Changing a minibinder against a Cobetia cysteine-rich protein

The target is the CPXCG motif-containing cysteine-rich protein from an unclassified Cobetia.

Target sequence: MEDKQERAVNEALHEAEINCPYCDTPFTVFLDLDEGSLTNIIDCERCCQPIQVRQQVDPVSGELEGLDIGQDDDVL

Starting binder: HNNAILQLNAILRSVSPGQRKKVIKVIKFIKRILKKRRVLSYDEIIVREVIRRVKKRAPDISERIIRRIIKLIIIILIRRAARRQ

In silico complex, binder last:
């Protein structure tokens, strides 16, 4: 029972709040943690600038280990 | 298909600021219903029932938006099921 629940720890639709690195507005994004560690580009809901959102996911547990936010030209 | 999570985030950007918290709650509600029922296909009977339940909680969210959210969440859940085979 618990092993089955633990194996399903990955969350395909994980809610996170980020701050826009351009205009500082907080807003909600959804992440697909089943995709593992990767970087997406999401536009700010207020200023429309492209935001790099880098998710780091533990490959064993499937949990979100880190979330890095940057401007389009940042090196994450 | 490939960009389902990005399209879902785009829906949040497209709705008015006053509706965003409500749409976030709707997304979470739809996800819970579809996961509990283990929905793995776009079944119109189930979709109509989900729409009915969402409209009771948020009558001002259009059926068109609700259907898009349902479709995107189903795609995400199908991909998760395929990965965990």
């Amino acid at each position: 029972m618990e092993d089955k629940q633990e194996r399903a720890v990955n969350e395909a639709l994980h809610e996170a709040e980020i701050n826009c690195p351009y205009c500082d507005t907080p807003f909600t994004v959804f992440l697909d943690l089943d995709e593992g560690s990767l970087t997406n580009i999401i536009d700010c809901e207020r200023c429309c600038q492209p935001i790099q959102v880098r998710q780091q996911v533990d490959p064993v547990s499937g949990e979100l280990e880190g979330l890095d936010i940057g401007q389009d030209d940042d090196v994450l | 298909h490939n960009n389902a999570i990005l399209q879902l985030n785009a829906i949040l950007r497209s709705v008015s600021p006053g509706q965003r918290k409500k749409v976030i709650k709707v997304i979470k509600f739809i996800k819970r219903i579809l996961k509990k029922r283990r929905v793995l296909s776009y079944d119109e009977i189930i979709v109509r029932e989900v729409i009915r339940r969402v409209k009771k909680r948020a009558p001002d969210i259009s059926e068109r938006i609700i259907r898009r959210i349902i479709k995107l969440i189903i795609i995400i859940l199908i991909r998760r099921a395929a990965r965990r085979q």

All structures and binding outcomes here are computed predictions, not measurements.

Problem: Is the binder variant I51V predicted to improve on the starting design?

Solution: No, the two are roughly equal. Neither isoleucine nor the smaller valine makes lasting contact with the target from this spot in helix 3. The starting design remains the running best.

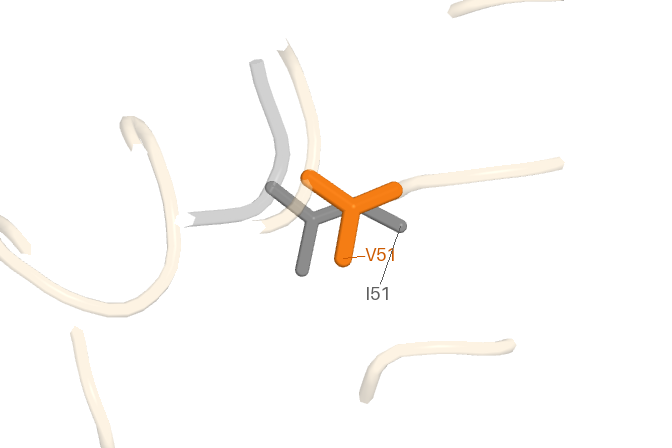
I51V, with the old side chain gray and the new one orange; target residues, blue in close-ups, are too distant to appear. Throughout, dashed lines are the polar contacts of just the one model drawn; some don't hold up in repeat predictions, and the text doesn't count them.

Problem: Does I76K with R80V enhance binding?

Solution: No, predicted binding falls, and the binder cannot be placed reliably. In helix 4, I76 grazes the target's A12, L13 and D32, while R80 hydrogen-bonds to the target's A8 backbone and forms a salt bridge with its D34. Losing those bonds or putting a charge beside the target's L13 could be responsible.

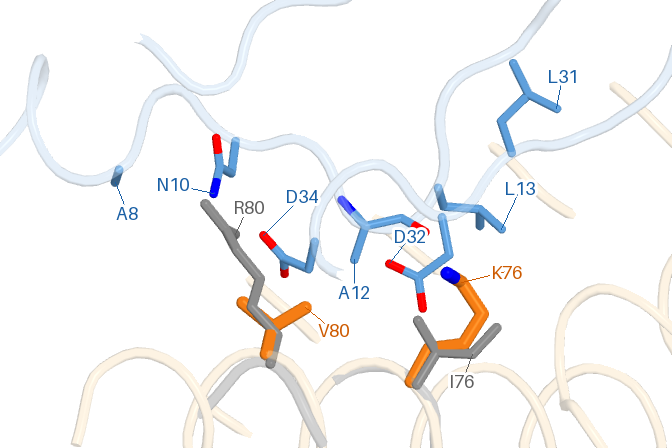
I76K and R80V laid onto the earlier pose, near target A8, L13, D32 and D34.

Problem: Might L6F with R83H bind more poorly?

Solution: Yes, far poorer binding is expected, with no dependable binding position. Beforehand, L6 in helix 1 rests on target N40, and R83 in helix 4 pairs with target D32 and E35. Phenylalanine may be too bulky, and the mostly neutral histidine is probably a poor partner for acids.

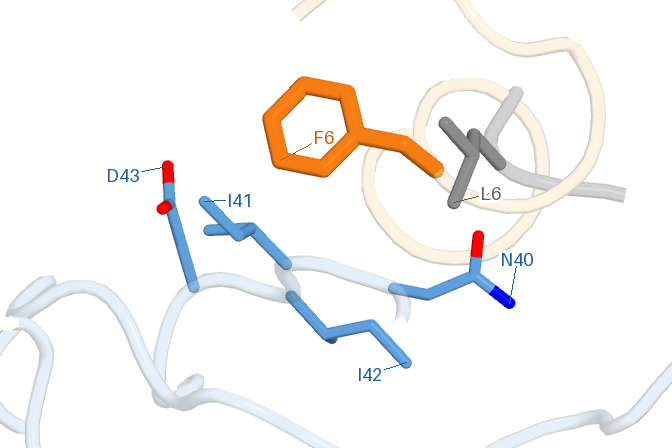
L6F beside target N40, I41, I42 and D43.

Problem: Is H1R with K35A predicted to improve on the running best?

Solution: Yes, it is an improvement, and both changes carry forward. Position 1, at the binder's tip, has no lasting contact either way. In helix 2, A35 settles against target V9, which the lysine does not, while I76 and R80 gain packing on target L13 and A8, respectively. Alanine plausibly suits the nonpolar valine, though neither change is tested alone.

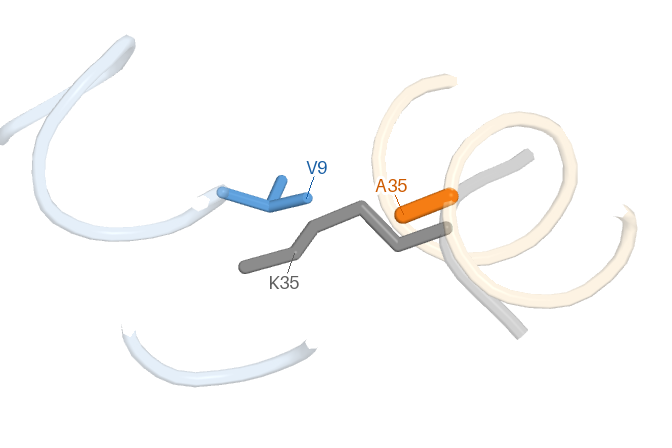
K35A beside target V9.

Problem: Does L6G with L12F enhance binding?

Solution: No, predicted binding drops sharply, and no convincing complex forms. These helix 1 leucines lie against target N40 and F30, respectively. Glycine removes a side chain and tends to loosen helices, while phenylalanine may crowd the target's aromatic ring.

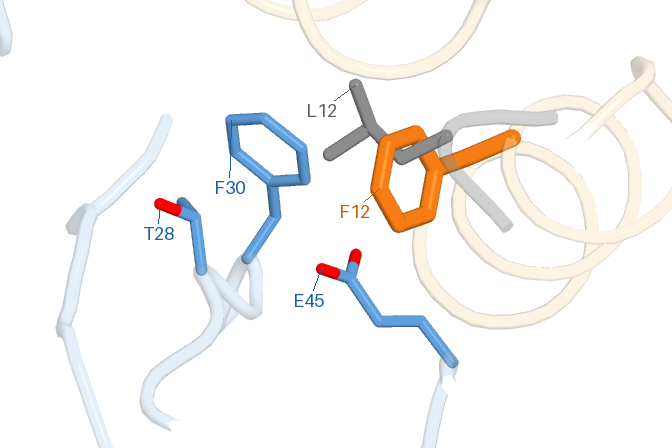
L12F beside target T28, F30 and E45.

Problem: Might R80Y weaken binding?

Solution: Yes, poorer binding is expected. Tyrosine keeps the hydrogen bond to the target's A8 backbone and much the same packing, but gives up salt bridges to target E11 and D34. Farther away, binder R20 trades its salt bridge with target E45 for a backbone hydrogen bond. Positive charge seems to matter at position 80.

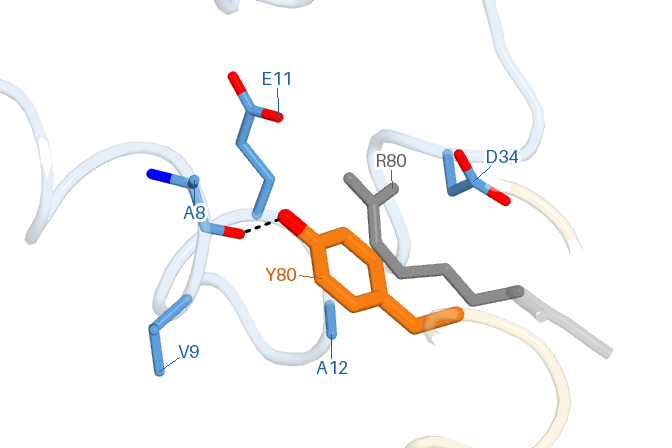
R80Y among target A8, E11, A12 and D34.

Problem: Is the combination of I27G, A35I and R83I a predicted improvement?

Solution: No, it is a large step backward, and the binder's placement becomes uncertain. In the running best, I27 in helix 2 covers target F30, A35 meets target V9, and R83 pairs with target D34. Lost packing, added bulk and lost charge could each contribute.

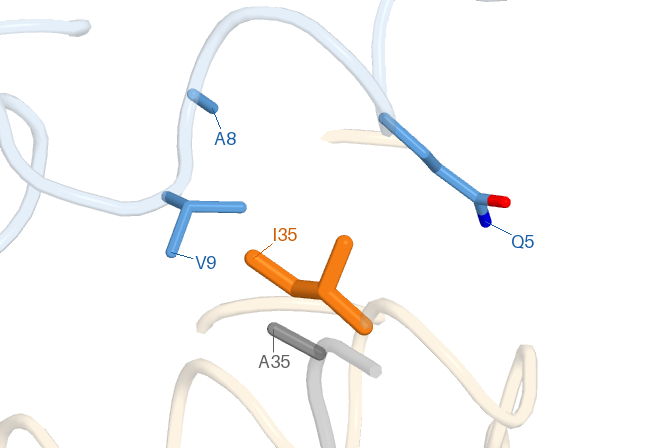
A35I beside target Q5, A8 and V9.

Problem: Does K31A enhance binding?

Solution: Yes, it greatly enhances predicted binding and becomes the running best. The helix 2 lysine touches target V9 and L13 and hydrogen-bonds to the target's N10 and L13 backbone. Alanine keeps only the packing on L13, while binder R80 shifts to bond with the target's E11 and A12 backbones and D32. A small nonpolar residue may avoid the cost of partly burying a charge, outweighing the lost hydrogen bonds.

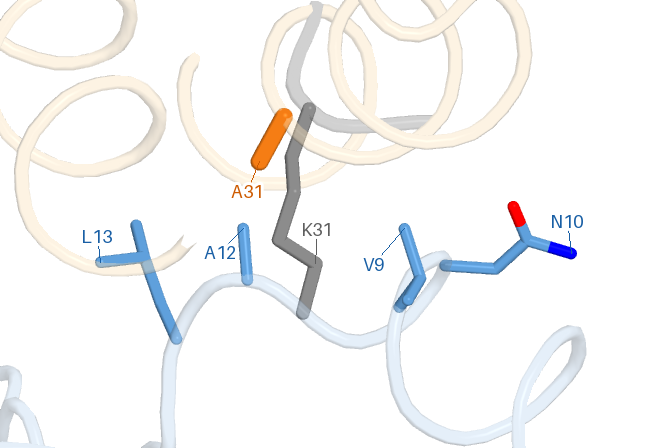
K31A beside target V9, N10, A12 and L13.

Problem: Might R83S bind more poorly?

Solution: Yes, far poorer binding is expected. Arginine holds target D34 through a salt bridge and a backbone hydrogen bond, whereas serine makes no lasting contact. Binder L8 and A31 also slip off target L13. This single change suggests that the reach and charge of R83 help anchor the interface.

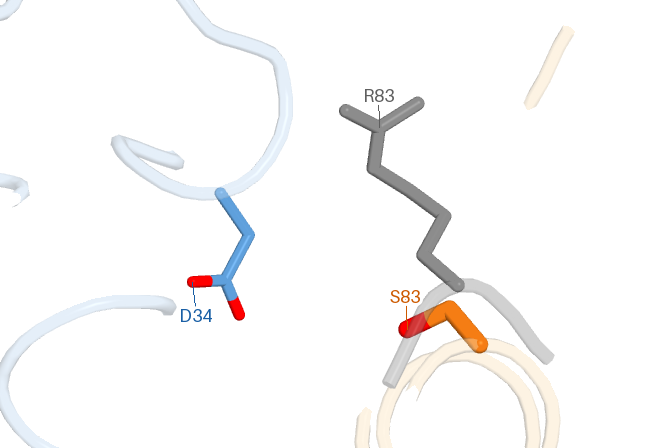
R83S beside target D34.

Problem: Is R1S with L72N predicted to beat the running best?

Solution: No, it is a step backward. Position 1 only brushes the target near N40, and position 72 in helix 4 has no stable contact before or after. Binder L8 and A31 again lose target L13. Asparagine may unsettle the helix, but the direct contacts explain little.

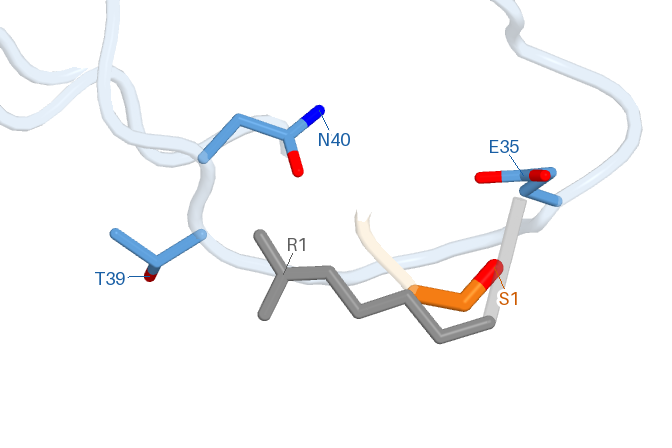
R1S near target E35, T39 and N40.

Problem: Does combining I5L, K25E and L72N enhance binding?

Solution: No, it reduces predicted binding. In helix 1, L5 retains isoleucine's contacts with target F30 and L31 but loses D32. In helix 2, E25 replaces an unengaged lysine and puts a negative charge near target E15, which probably repels it. N72 still sits apart from the target.

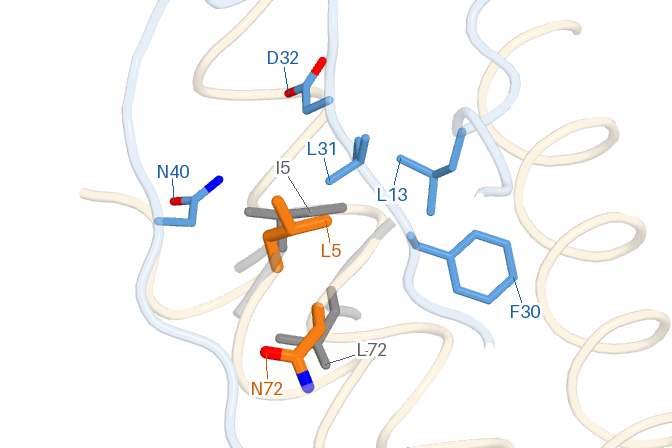
I5L and L72N, with target F30, L31 and D32.

Problem: Might Q7R, K36E and L77F together weaken binding?

Solution: No, this variant is expected to bind better, and all three changes carry forward. Position 7 in helix 1 stays off the target, while K36 in helix 2 and L77 in helix 4 give up faint contacts with target N10 and A12, respectively. None of the new side chains engages the target steadily, so the contacts leave the gain unexplained.

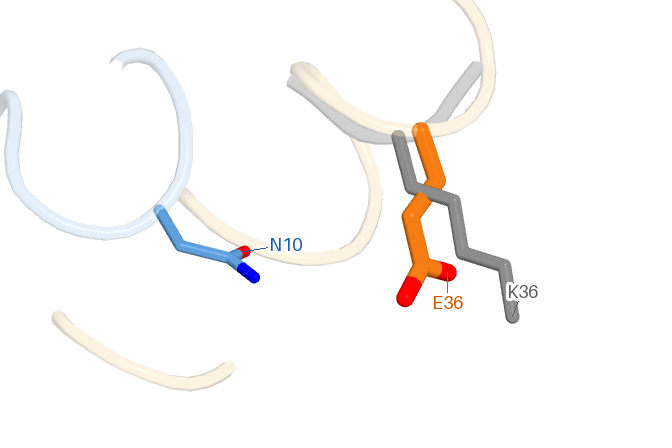
K36E near target N10.

Problem: Is R1S with I5L a predicted improvement?

Solution: No, it is a setback. Neither residue at position 1 holds the target, and leucine at position 5 again loses target D32. Isoleucine, which branches closer to the backbone, may fit this strand better.

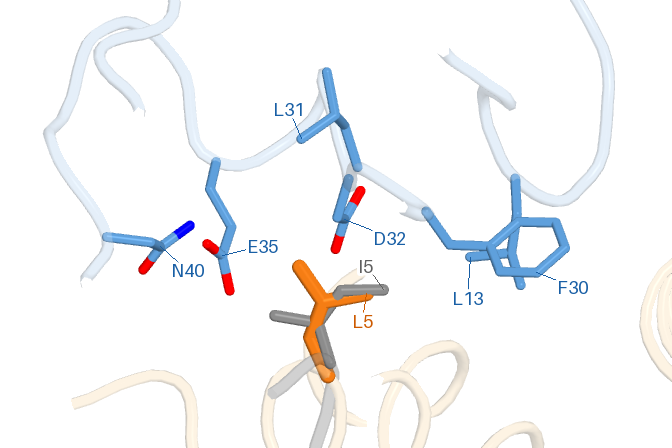
I5L beside target F30, L31 and D32.

Problem: Does I76Y enhance binding?

Solution: No, modelled binding weakens. Where isoleucine skims target L13 and D32, tyrosine presses on both and hydrogen-bonds to target D34. However, binder I73 loses target L13, and R80 and R83 lose salt bridges to target D32 and D34, respectively. The ring appears to displace contacts worth more than its own.

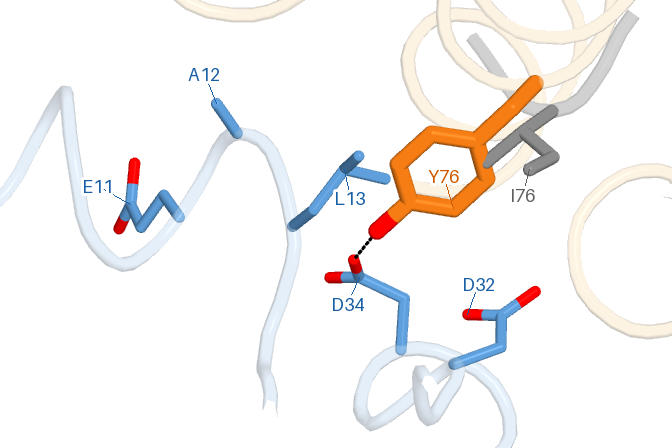
I76Y among target L13, D32 and D34.

Problem: Might R13Y with R83N bind more poorly?

Solution: Yes, much poorer binding is expected. In helix 1, Y13 reaches the target's F27 and T28 backbone but forfeits arginine's salt bridge to target D43. N83 merely brushes target D34, where arginine pairs with both D32 and D34. Given the R83S result, position 83 could account for much of the loss.

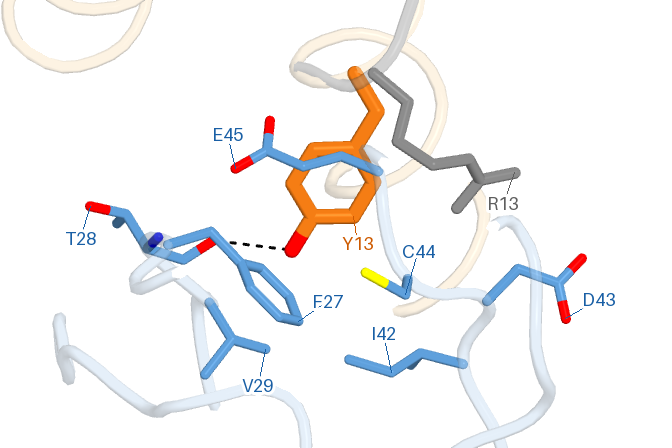
R13Y beside target F27, T28, D43 and E45.

Problem: Is the variant with N3P, I5L and I30V predicted to improve on the running best?

Solution: No, it is a step backward. Proline in the opening loop drops a glancing contact with target E35, and position 30 in helix 2 remains outside the interface. L5 once more misses target D32, making it a likely contributor, and binder L6 loses target N40.

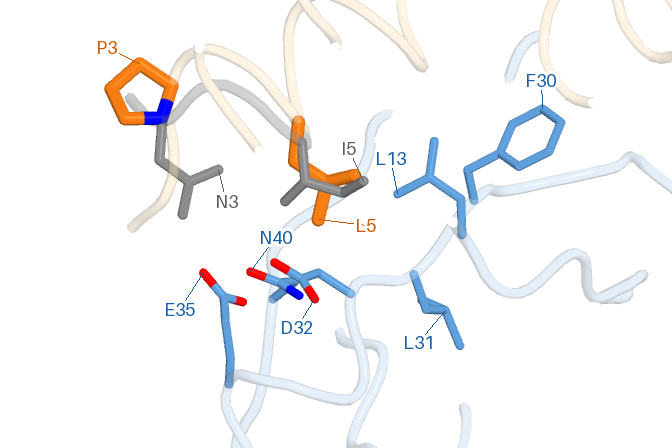
I5L and N3P, with target F30, D32, E35 and N40.

Problem: Does N3P with L8V enhance binding?

Solution: No, predicted binding is essentially unaltered, and the running best stays. P3 again loses the light touch on target E35. In helix 1, V8 grazes target L13, as leucine does, and also target F30. Proline seems tolerated here, which adds to the suspicion about I5L.

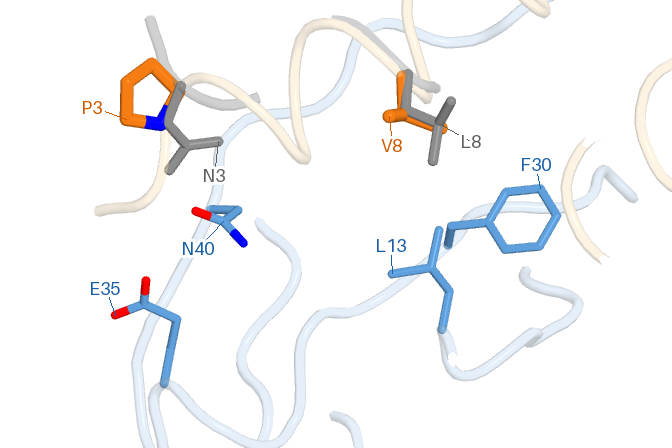
L8V and N3P, with target L13, F30, E35 and N40.

The overall best design carries H1R, Q7R, K31A, K35A, K36E and L77F. It is predicted to bind far better than the start, with a confidently modelled interface.

Final binder: RNNAILRLNAILRSVSPGQRKKVIKVIKFIARILAERRVLSYDEIIVREVIRRVKKRAPDISERIIRRIIKLIIIIFIRRAARRQ

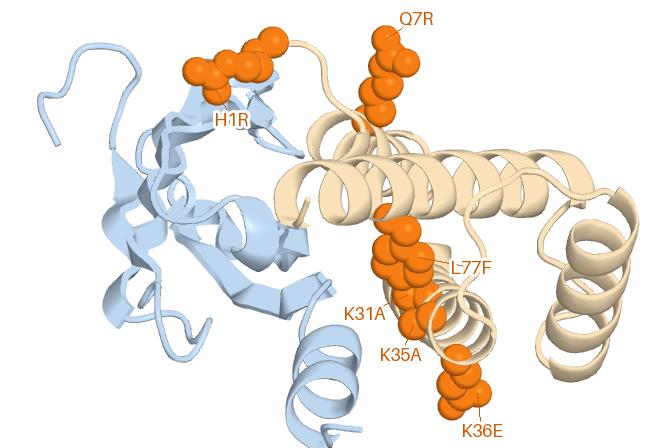
The final complex, with the target pale blue, the binder pale orange and the changed side chains as orange spheres.

The predictions favor a nonpolar center with positive charges around it. Binder I5, L12, I24 and I27 gather on target F30, N9 hydrogen-bonds to that residue's backbone, and L6 rests on target N40. Binder A31 and I73 meet target L13, and A35 meets target V9. Small side chains look best at 31 and 35, with the evidence clearest at 31.

Around that center, the favored design pairs long, basic side chains with the target's acids: R13 with D43, R20 with E45, K28 with E15, R80 and R83 with D32 and D34, and R84 with D34. Single changes support keeping arginine at 80 and especially at 83.

The predictions argue against removing those two arginines, restoring lysine at 31 or placing tyrosine at 76. Less directly, because they appear only in combinations, they also discourage leucine at 5, an acid at 25, asparagine at 72, and glycine or aromatic replacements for the central aliphatic residues.